Engineer: The target is a YybH family protein from Alphaproteobacteria, possibly a single domain of it: MRHGDATFNQGDAKTVASLYIDDAMLLPPTHDVIEGTAGIEQFFTGVIGSGATDHTLQPIRIVEDDDTVVAAARWTAKGKDQDGVATTFQGMATHVFEKQDDGSLKLGLHTFN

The starting antibody Fv is: VH: DVQLQESGPGLVKPSQSLSLTCSVTGYSITSGKFWNWIRQFPGNKLEWMGYISYEGKTLYNPSLKNRVSITRDTSKNQFFLKLNSVTAEDTARYYCTRIHRLIMYWGQGTLVTVSA VL: DIVMTQSQKFMSTSVGDRVSITCKASQNVYVFPAWYQQKPGQSPKLLIYSAIIRFTGVPDRFTGSGSGTDFTLTINNMKSEDLADYFCQQTLEAFRTFGAGTKLELK

Modelled complex:
Amino acid sequence: MRHGDATFNQGDAKTVASLYIDDAMLLPPTHDVIEGTAGIEQFFTGVIGSGATDHTLQPIRIVEDDDTVVAAARWTAKGKDQDGVATTFQGMATHVFEKQDDGSLKLGLHTFN
Amino acid sequence: DVQLQESGPGLVKPSQSLSLTCSVTGYSITSGKFWNWIRQFPGNKLEWMGYISYEGKTLYNPSLKNRVSITRDTSKNQFFLKLNSVTAEDTARYYCTRIHRLIMYWGQGTLVTVSA
Amino acid sequence: DIVMTQSQKFMSTSVGDRVSITCKASQNVYVFPAWYQQKPGQSPKLLIYSAIIRFTGVPDRFTGSGSGTDFTLTINNMKSEDLADYFCQQTLEAFRTFGAGTKLELK
Repeated sequence: MRHGDATFNQGDAKTVASLYIDDAMLLPPTHDVIEGTAGIEQFFTGVIGSGATDHTLQPIRIVEDDDTVVAAARWTAKGKDQDGVATTFQGMATHVFEKQDDGSLKLGLHTFN
Repeated sequence: DVQLQESGPGLVKPSQSLSLTCSVTGYSITSGKFWNWIRQFPGNKLEWMGYISYEGKTLYNPSLKNRVSITRDTSKNQFFLKLNSVTAEDTARYYCTRIHRLIMYWGQGTLVTVSA
Repeated sequence: DIVMTQSQKFMSTSVGDRVSITCKASQNVYVFPAWYQQKPGQSPKLLIYSAIIRFTGVPDRFTGSGSGTDFTLTINNMKSEDLADYFCQQTLEAFRTFGAGTKLELK
């Protein structure tokens, strides 16, 4: 069943954006380069507004060095195709987390297809 | 092989201060990492109390307010916990830990009982 | 604070069984839960970090899965030495938080 990003699955684009650093970059399948949390929030507002739900990630590989964590995963989400028919979307995602001065992690780069 | 060992009094009276030492061998506490105190209450609940970083910066659990302080002596490769104004609710097993990347390494823990 | 919830305090099982212990985070912690095993009188021992990575020396019958908010520790082919308390922890924030634990018992 659904495993999820509770923030995304709750439909709160502002909370999703808060998980990114201020100058983070998002590279979505639209091929737009989106920078900063305001743009990222706007992007996810659109995704949520289109009816996307049940977002899940299935981790494949995680690599850590001193300053970063890179996570590769498969993702899925439920939504509607261009004809309004319920469908499951899927793809691959890479999340690059940056370690903050206090030892916490935030997203600096997110790409998905 | 990094080792962490807690030491200090096992019995503390209410309203006094609890003081514990973590002795670290095999790695310098100034070379990196985050050096934490975590306690485990009767009933097994775990609570992160705070850390001192390799640079000497501290971060504390807000629920402990201003009762907690964490300090270090780099010449002895030790860091310390002080918890003020203790009550019986502070009875727990106290662990010192080291975080390296995503991995937390634990000492053996020392039981502290707060009782008259 | 990120609250980590283990809804089952106790689980009864038998040697040879497949056991799944769950943990739910109050907000997205991505791939940053860790799982610990604790036996009486011992400190917690790391089993799984980054949701899916087994720590060195941990038998492959222990697997972790999940991301986001819903996480599972699975023990395949349960053995008597696996009777212990199991805790999840989030490692996303410096302010570490832990589940209340799940105690694994024989039927």

Where do they meet?

Analyst: Mainly along the target's strands, where P59, I62, V69, F97, L105 and L107 form a hydrophobic surface with helical L19. The light chain covers this, while the heavy chain meets E64 and the loop around D102. Numbering is sequential along each chain. Every structure and binding outcome here is a prediction, with nothing measured.

Engineer: What happens with heavy L59→I in CDR-H2 and light I52→V in CDR-L2?

Analyst: Computed binding goes down sharply, and the design has no reliable pose. Light I52 rests on target P59 and I62, while heavy L59 has no steady contact. Valine's shorter reach may matter, but the two effects can't be separated.

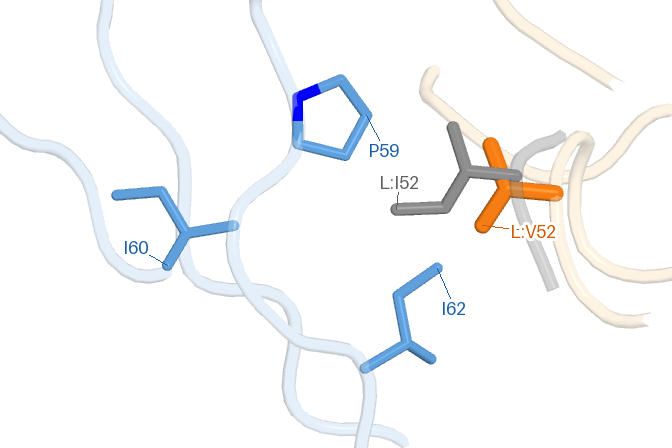
Light I52→V near target P59, I60 and I62, with the old side chain gray, the new one orange and target residues blue. Each close-up shows one of several predicted models, with close polar atoms joined by dashes; the text goes by what most predictions agree on, which may be fewer bonds.

Engineer: And heavy R101→V, in CDR-H3?

Analyst: It is predicted to be neutral. Arginine lies against target E64 and D65 and forms a salt bridge with D66. Valine only touches D66, but heavy H100 gains a hydrogen bond there, perhaps compensating. The starting design remains the incumbent.

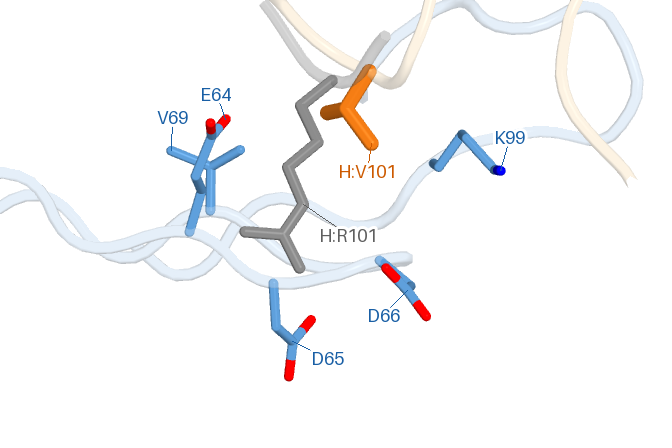
Heavy R101→V with target E64, D65 and D66.

Engineer: What about heavy R101→Y?

Analyst: Predicted affinity rises. Tyrosine leaves arginine's acidic partners, lies against target K99 and G103, and hydrogen-bonds to the Q100 backbone. A ring with a hydroxyl tip can offer both packing and a polar anchor, which may suit this loop. This becomes the incumbent.

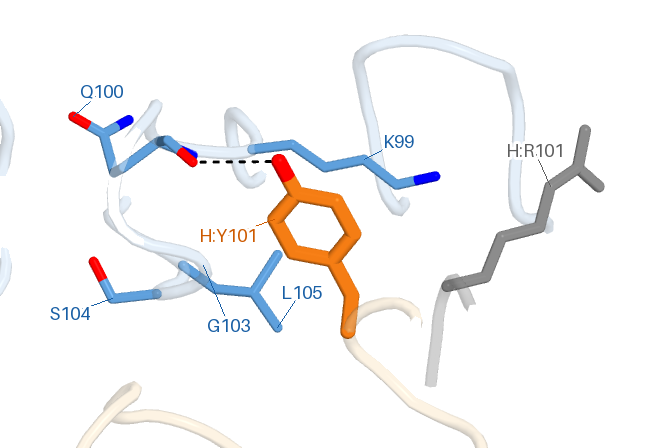
Heavy R101→Y near target K99, Q100 and G103, with the old binder laid onto the new pose.

Engineer: How does heavy Y101→K fare alongside light Y30→D in CDR-L1?

Analyst: Computed binding goes down. Lysine trades tyrosine's contacts for target E64 alone. Light Y30 covers target L19, H95, F97 and L107, whereas aspartate hydrogen-bonds to H95 and otherwise keeps only F97. Both positions lose packing, so either could be responsible.

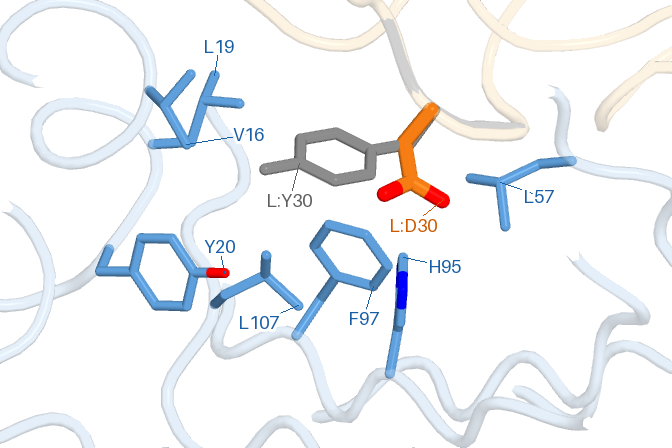
Light Y30→D among target L19, H95, F97 and L107.

Engineer: What does heavy L59→G do?

Analyst: It is predicted to be deleterious, although neither residue steadily touches the target. Heavy Y51 loses its hydrogen bond to the target's D102 backbone, while heavy K57 gains a salt bridge with target D101. Flexible glycine may let CDR-H2 shift.

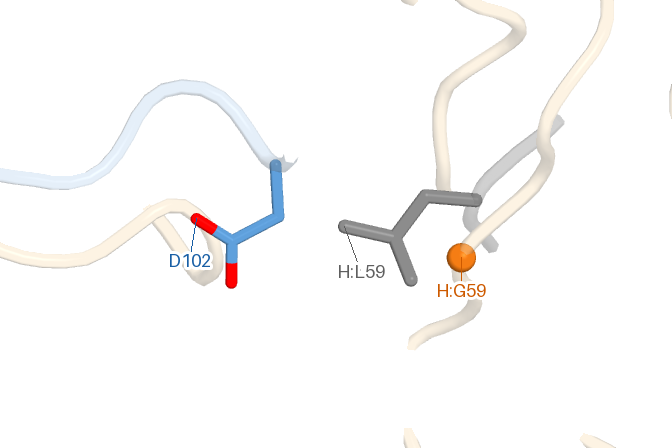
Heavy L59→G with target D102.

Engineer: Suppose we combine light Y30→F with light L92→F in CDR-L3?

Analyst: Computed binding goes up, and both mutations enter the incumbent. Light F30 keeps all of tyrosine's partners without the hydroxyl. Light F92 preserves leucine's packing and backbone hydrogen bond with target L105, and also reaches L19 and F97. Heavy L102 picks up target V69 too. Fuller hydrophobic coverage is a plausible reason, though neither mutation can take the credit alone.

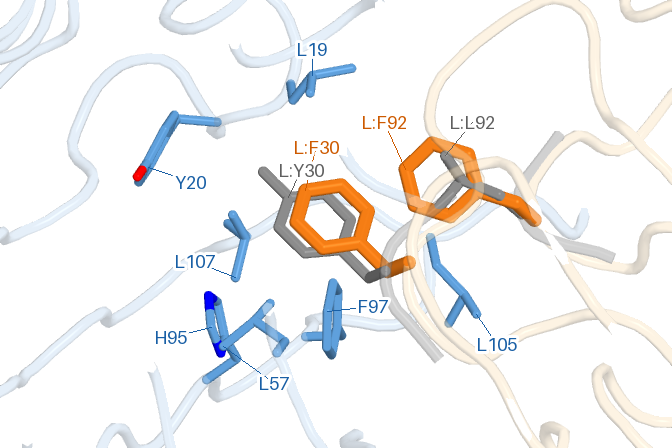
Light Y30→F and L92→F with target L19, H95, F97, L105 and L107.

Engineer: And light R96→K, also in CDR-L3?

Analyst: Predicted affinity holds about level. In the incumbent, arginine hydrogen-bonds to the backbone of target G103, which lysine only grazes. Heavy L102 also loses target V69. Neither contact seems essential, and arginine stays.

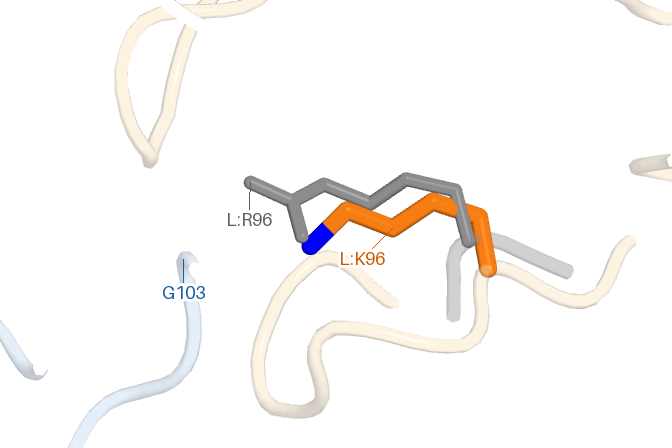
Light R96→K beside target G103.

Engineer: What comes of light F30→D?

Analyst: Predicted affinity falls steeply, with no dependable pose. The ring sits on target L19, H95, F97 and L107, and a small charged group is probably costly to bury there. Aspartate does keep a pose in the earlier design with heavy K101, so the severity may depend on its surroundings.

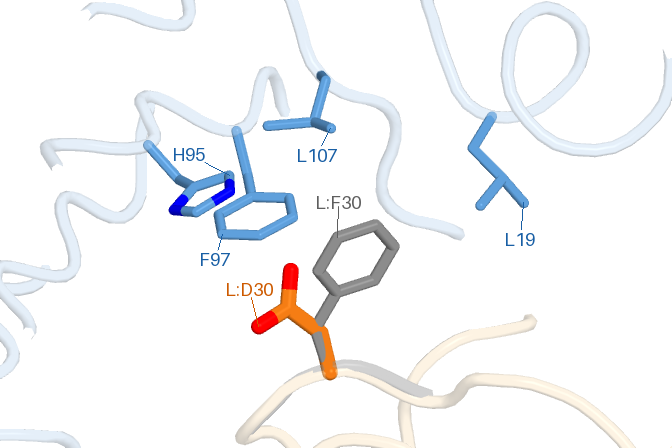
Light F30→D near target L19, H95, F97 and L107, with the variant laid onto the earlier design's pose.

Engineer: How about heavy Y101→K by itself?

Analyst: The mutation is predicted to be deleterious. Lysine again touches only target E64, giving up K99, G103 and the Q100 backbone bond. A positive charge near that acid apparently doesn't replace them.

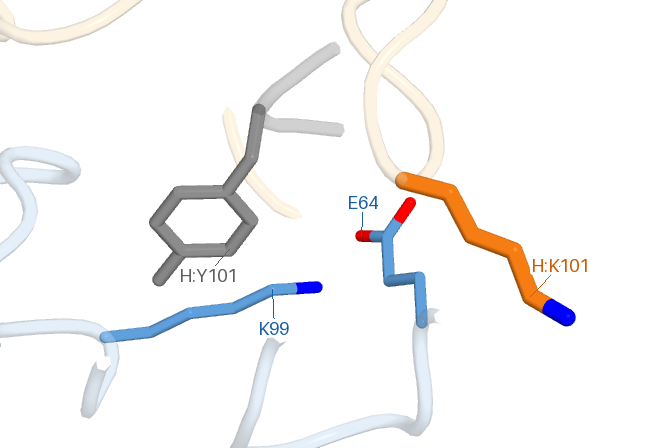
Heavy Y101→K near target E64 and K99, with the old binder laid onto the new pose.

Engineer: And heavy Y101→I?

Analyst: Computed binding is essentially unchanged. Isoleucine loses the Q100 bond but nestles against target E64, D67, V69, K99 and L105, while heavy H100 gains hydrogen bonds to target D67 and the D66 backbone. A sizeable uncharged side chain seems to have more than one way to fit, with the smaller valine only matching arginine. The incumbent keeps tyrosine.

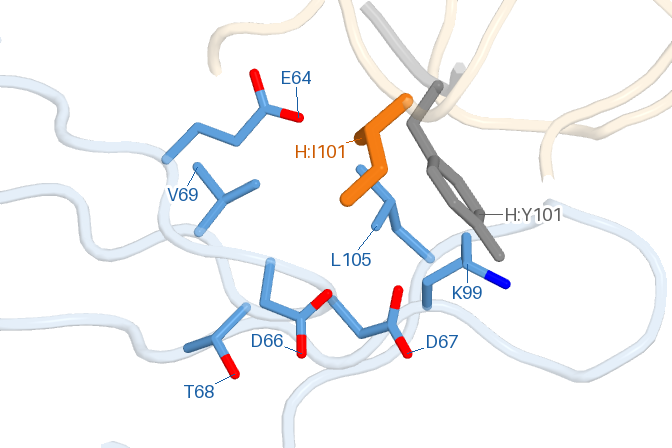
Heavy Y101→I among target E64, D67, V69, K99 and L105.

Engineer: What if heavy Y101→K comes with light F30→Q?

Analyst: Computed binding goes down a long way. Lysine has just target E64, and glutamine retains F97 but loses L19, H95 and L107. The drop exceeds that for lysine alone, suggesting that even an uncharged polar group replaces the ring poorly.

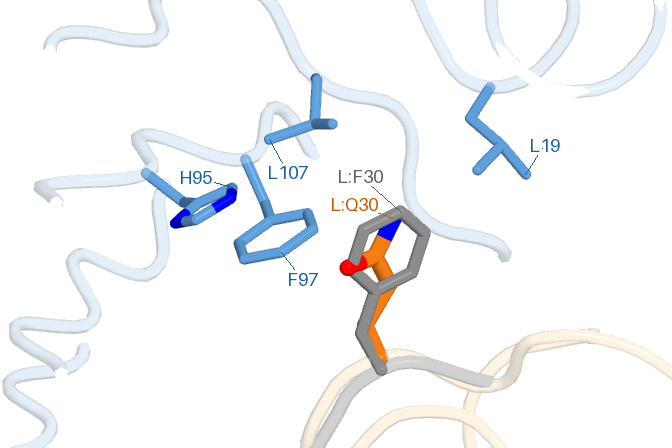
Light F30→Q with target L19, H95, F97 and L107.

Engineer: What about light F30→S with light F32→W, both in CDR-L1?

Analyst: The pair is predicted to be strongly deleterious, and no trustworthy pose emerges. In the incumbent, light F32 fits against target V69, F97 and L105. Tryptophan might crowd that spot, while serine probably leaves the neighbouring L19 and L107 uncovered. Either or both could be at fault.

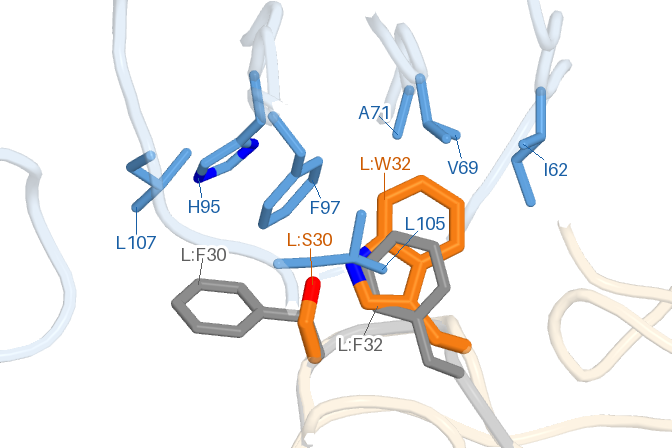
Light F30→S and F32→W near target V69, F97, L105 and L107, with the variant laid onto the earlier design's pose.

Engineer: And light V31→F with light F32→V, in the same loop?

Analyst: Predicted affinity falls markedly. Light V31 touches target P59 and I62, and phenylalanine there adds L57, A71, A73, H95 and F97. But valine at light 32 keeps only target L105, losing V69 and F97. Wider contact need not mean better fit: the new ring may be crowded, or the old one missed.

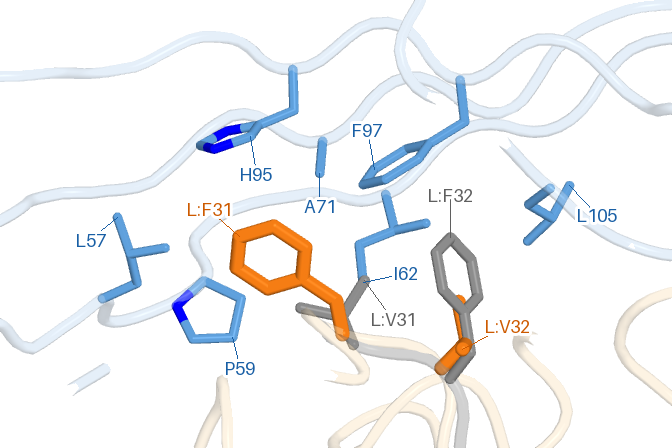
Light V31→F and F32→V with target P59, I62, A71, F97 and L105.

Engineer: What does light P33→V do?

Analyst: It is predicted to be beneficial, and joins the incumbent. Neither residue at this CDR-L1 position has a steady target contact, so the contacts don't explain it. Replacing proline frees the backbone and restores an amide hydrogen, which might help seat light residues 30 to 32.

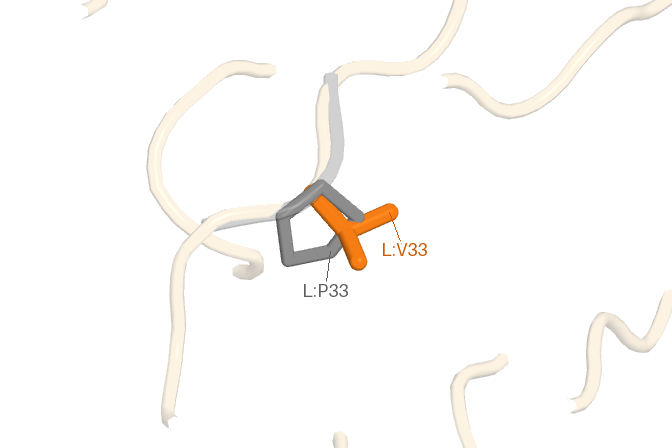
Light P33→V, with no target residue close enough to draw.

Engineer: With that valine in place, how does light R96→K fare?

Analyst: Again it is predicted to be neutral. The hydrogen bond to target G103 gives way to a glancing touch, and light A94 loses G103 as well, at little apparent cost. The incumbent stands.

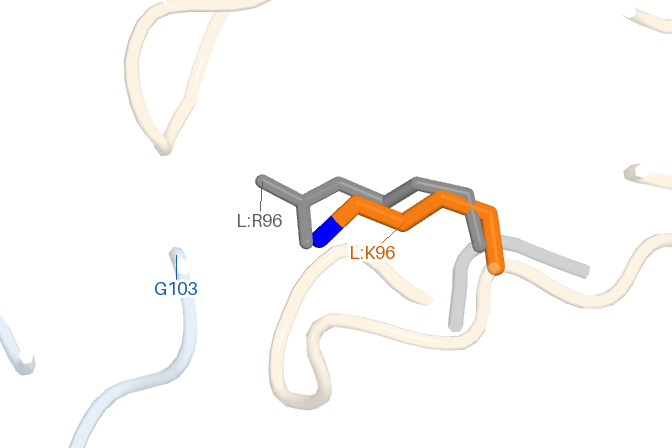
Light R96→K next to target G103.

Engineer: And light F30→D on this incumbent?

Analyst: Computed binding goes down sharply once more, leaving no credible pose. Light V33 evidently can't offset removing the ring from target L19, H95, F97 and L107.

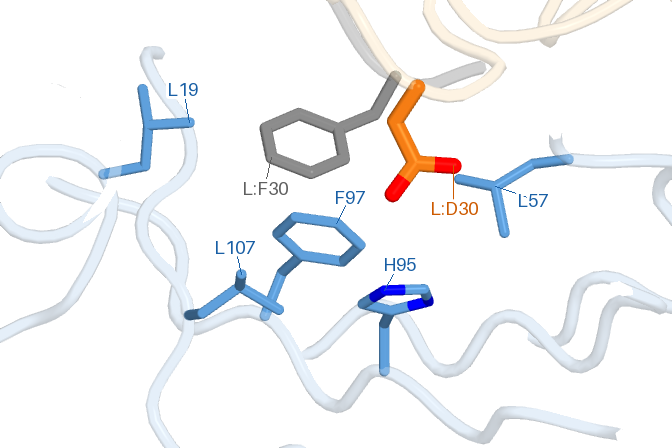
Light F30→D with target L19, H95, F97 and L107.

Engineer: Which design comes out best overall?

Analyst: The one carrying heavy R101→Y and light Y30→F, L92→F and P33→V. Its predicted affinity is far above the start's, and its interface is modelled with confidence. Its sequence is: VH: DVQLQESGPGLVKPSQSLSLTCSVTGYSITSGKFWNWIRQFPGNKLEWMGYISYEGKTLYNPSLKNRVSITRDTSKNQFFLKLNSVTAEDTARYYCTRIHYLIMYWGQGTLVTVSA VL: DIVMTQSQKFMSTSVGDRVSITCKASQNVFVFVAWYQQKPGQSPKLLIYSAIIRFTGVPDRFTGSGSGTDFTLTINNMKSEDLADYFCQQTFEAFRTFGAGTKLELK

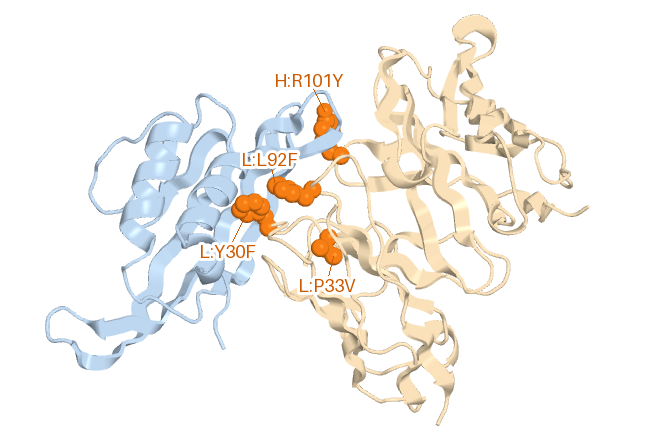
The whole final complex, with the target pale blue, the binder pale orange and side chains that differ from the start as orange spheres.

Engineer: So what does this target want from a binder?

Analyst: The predictions favor aromatic rings at light 30, 32 and 92 over the hydrophobic patch around target L19, F97, L105 and L107, with the clearest evidence at light 30. Light V31 and I52 cover target P59 and I62, and valine is preferred to proline at light 33. Heavy 101 does best with tyrosine or isoleucine, beside the target loop that heavy F34 and Y51 hold. Light 96 accepts arginine or lysine.

The predictions disfavor small or strongly polar residues at light 30, lysine at heavy 101 and glycine at heavy 59. Resizing light 31, 32 or 52 also looks risky, though those mutations appear only in combination with others.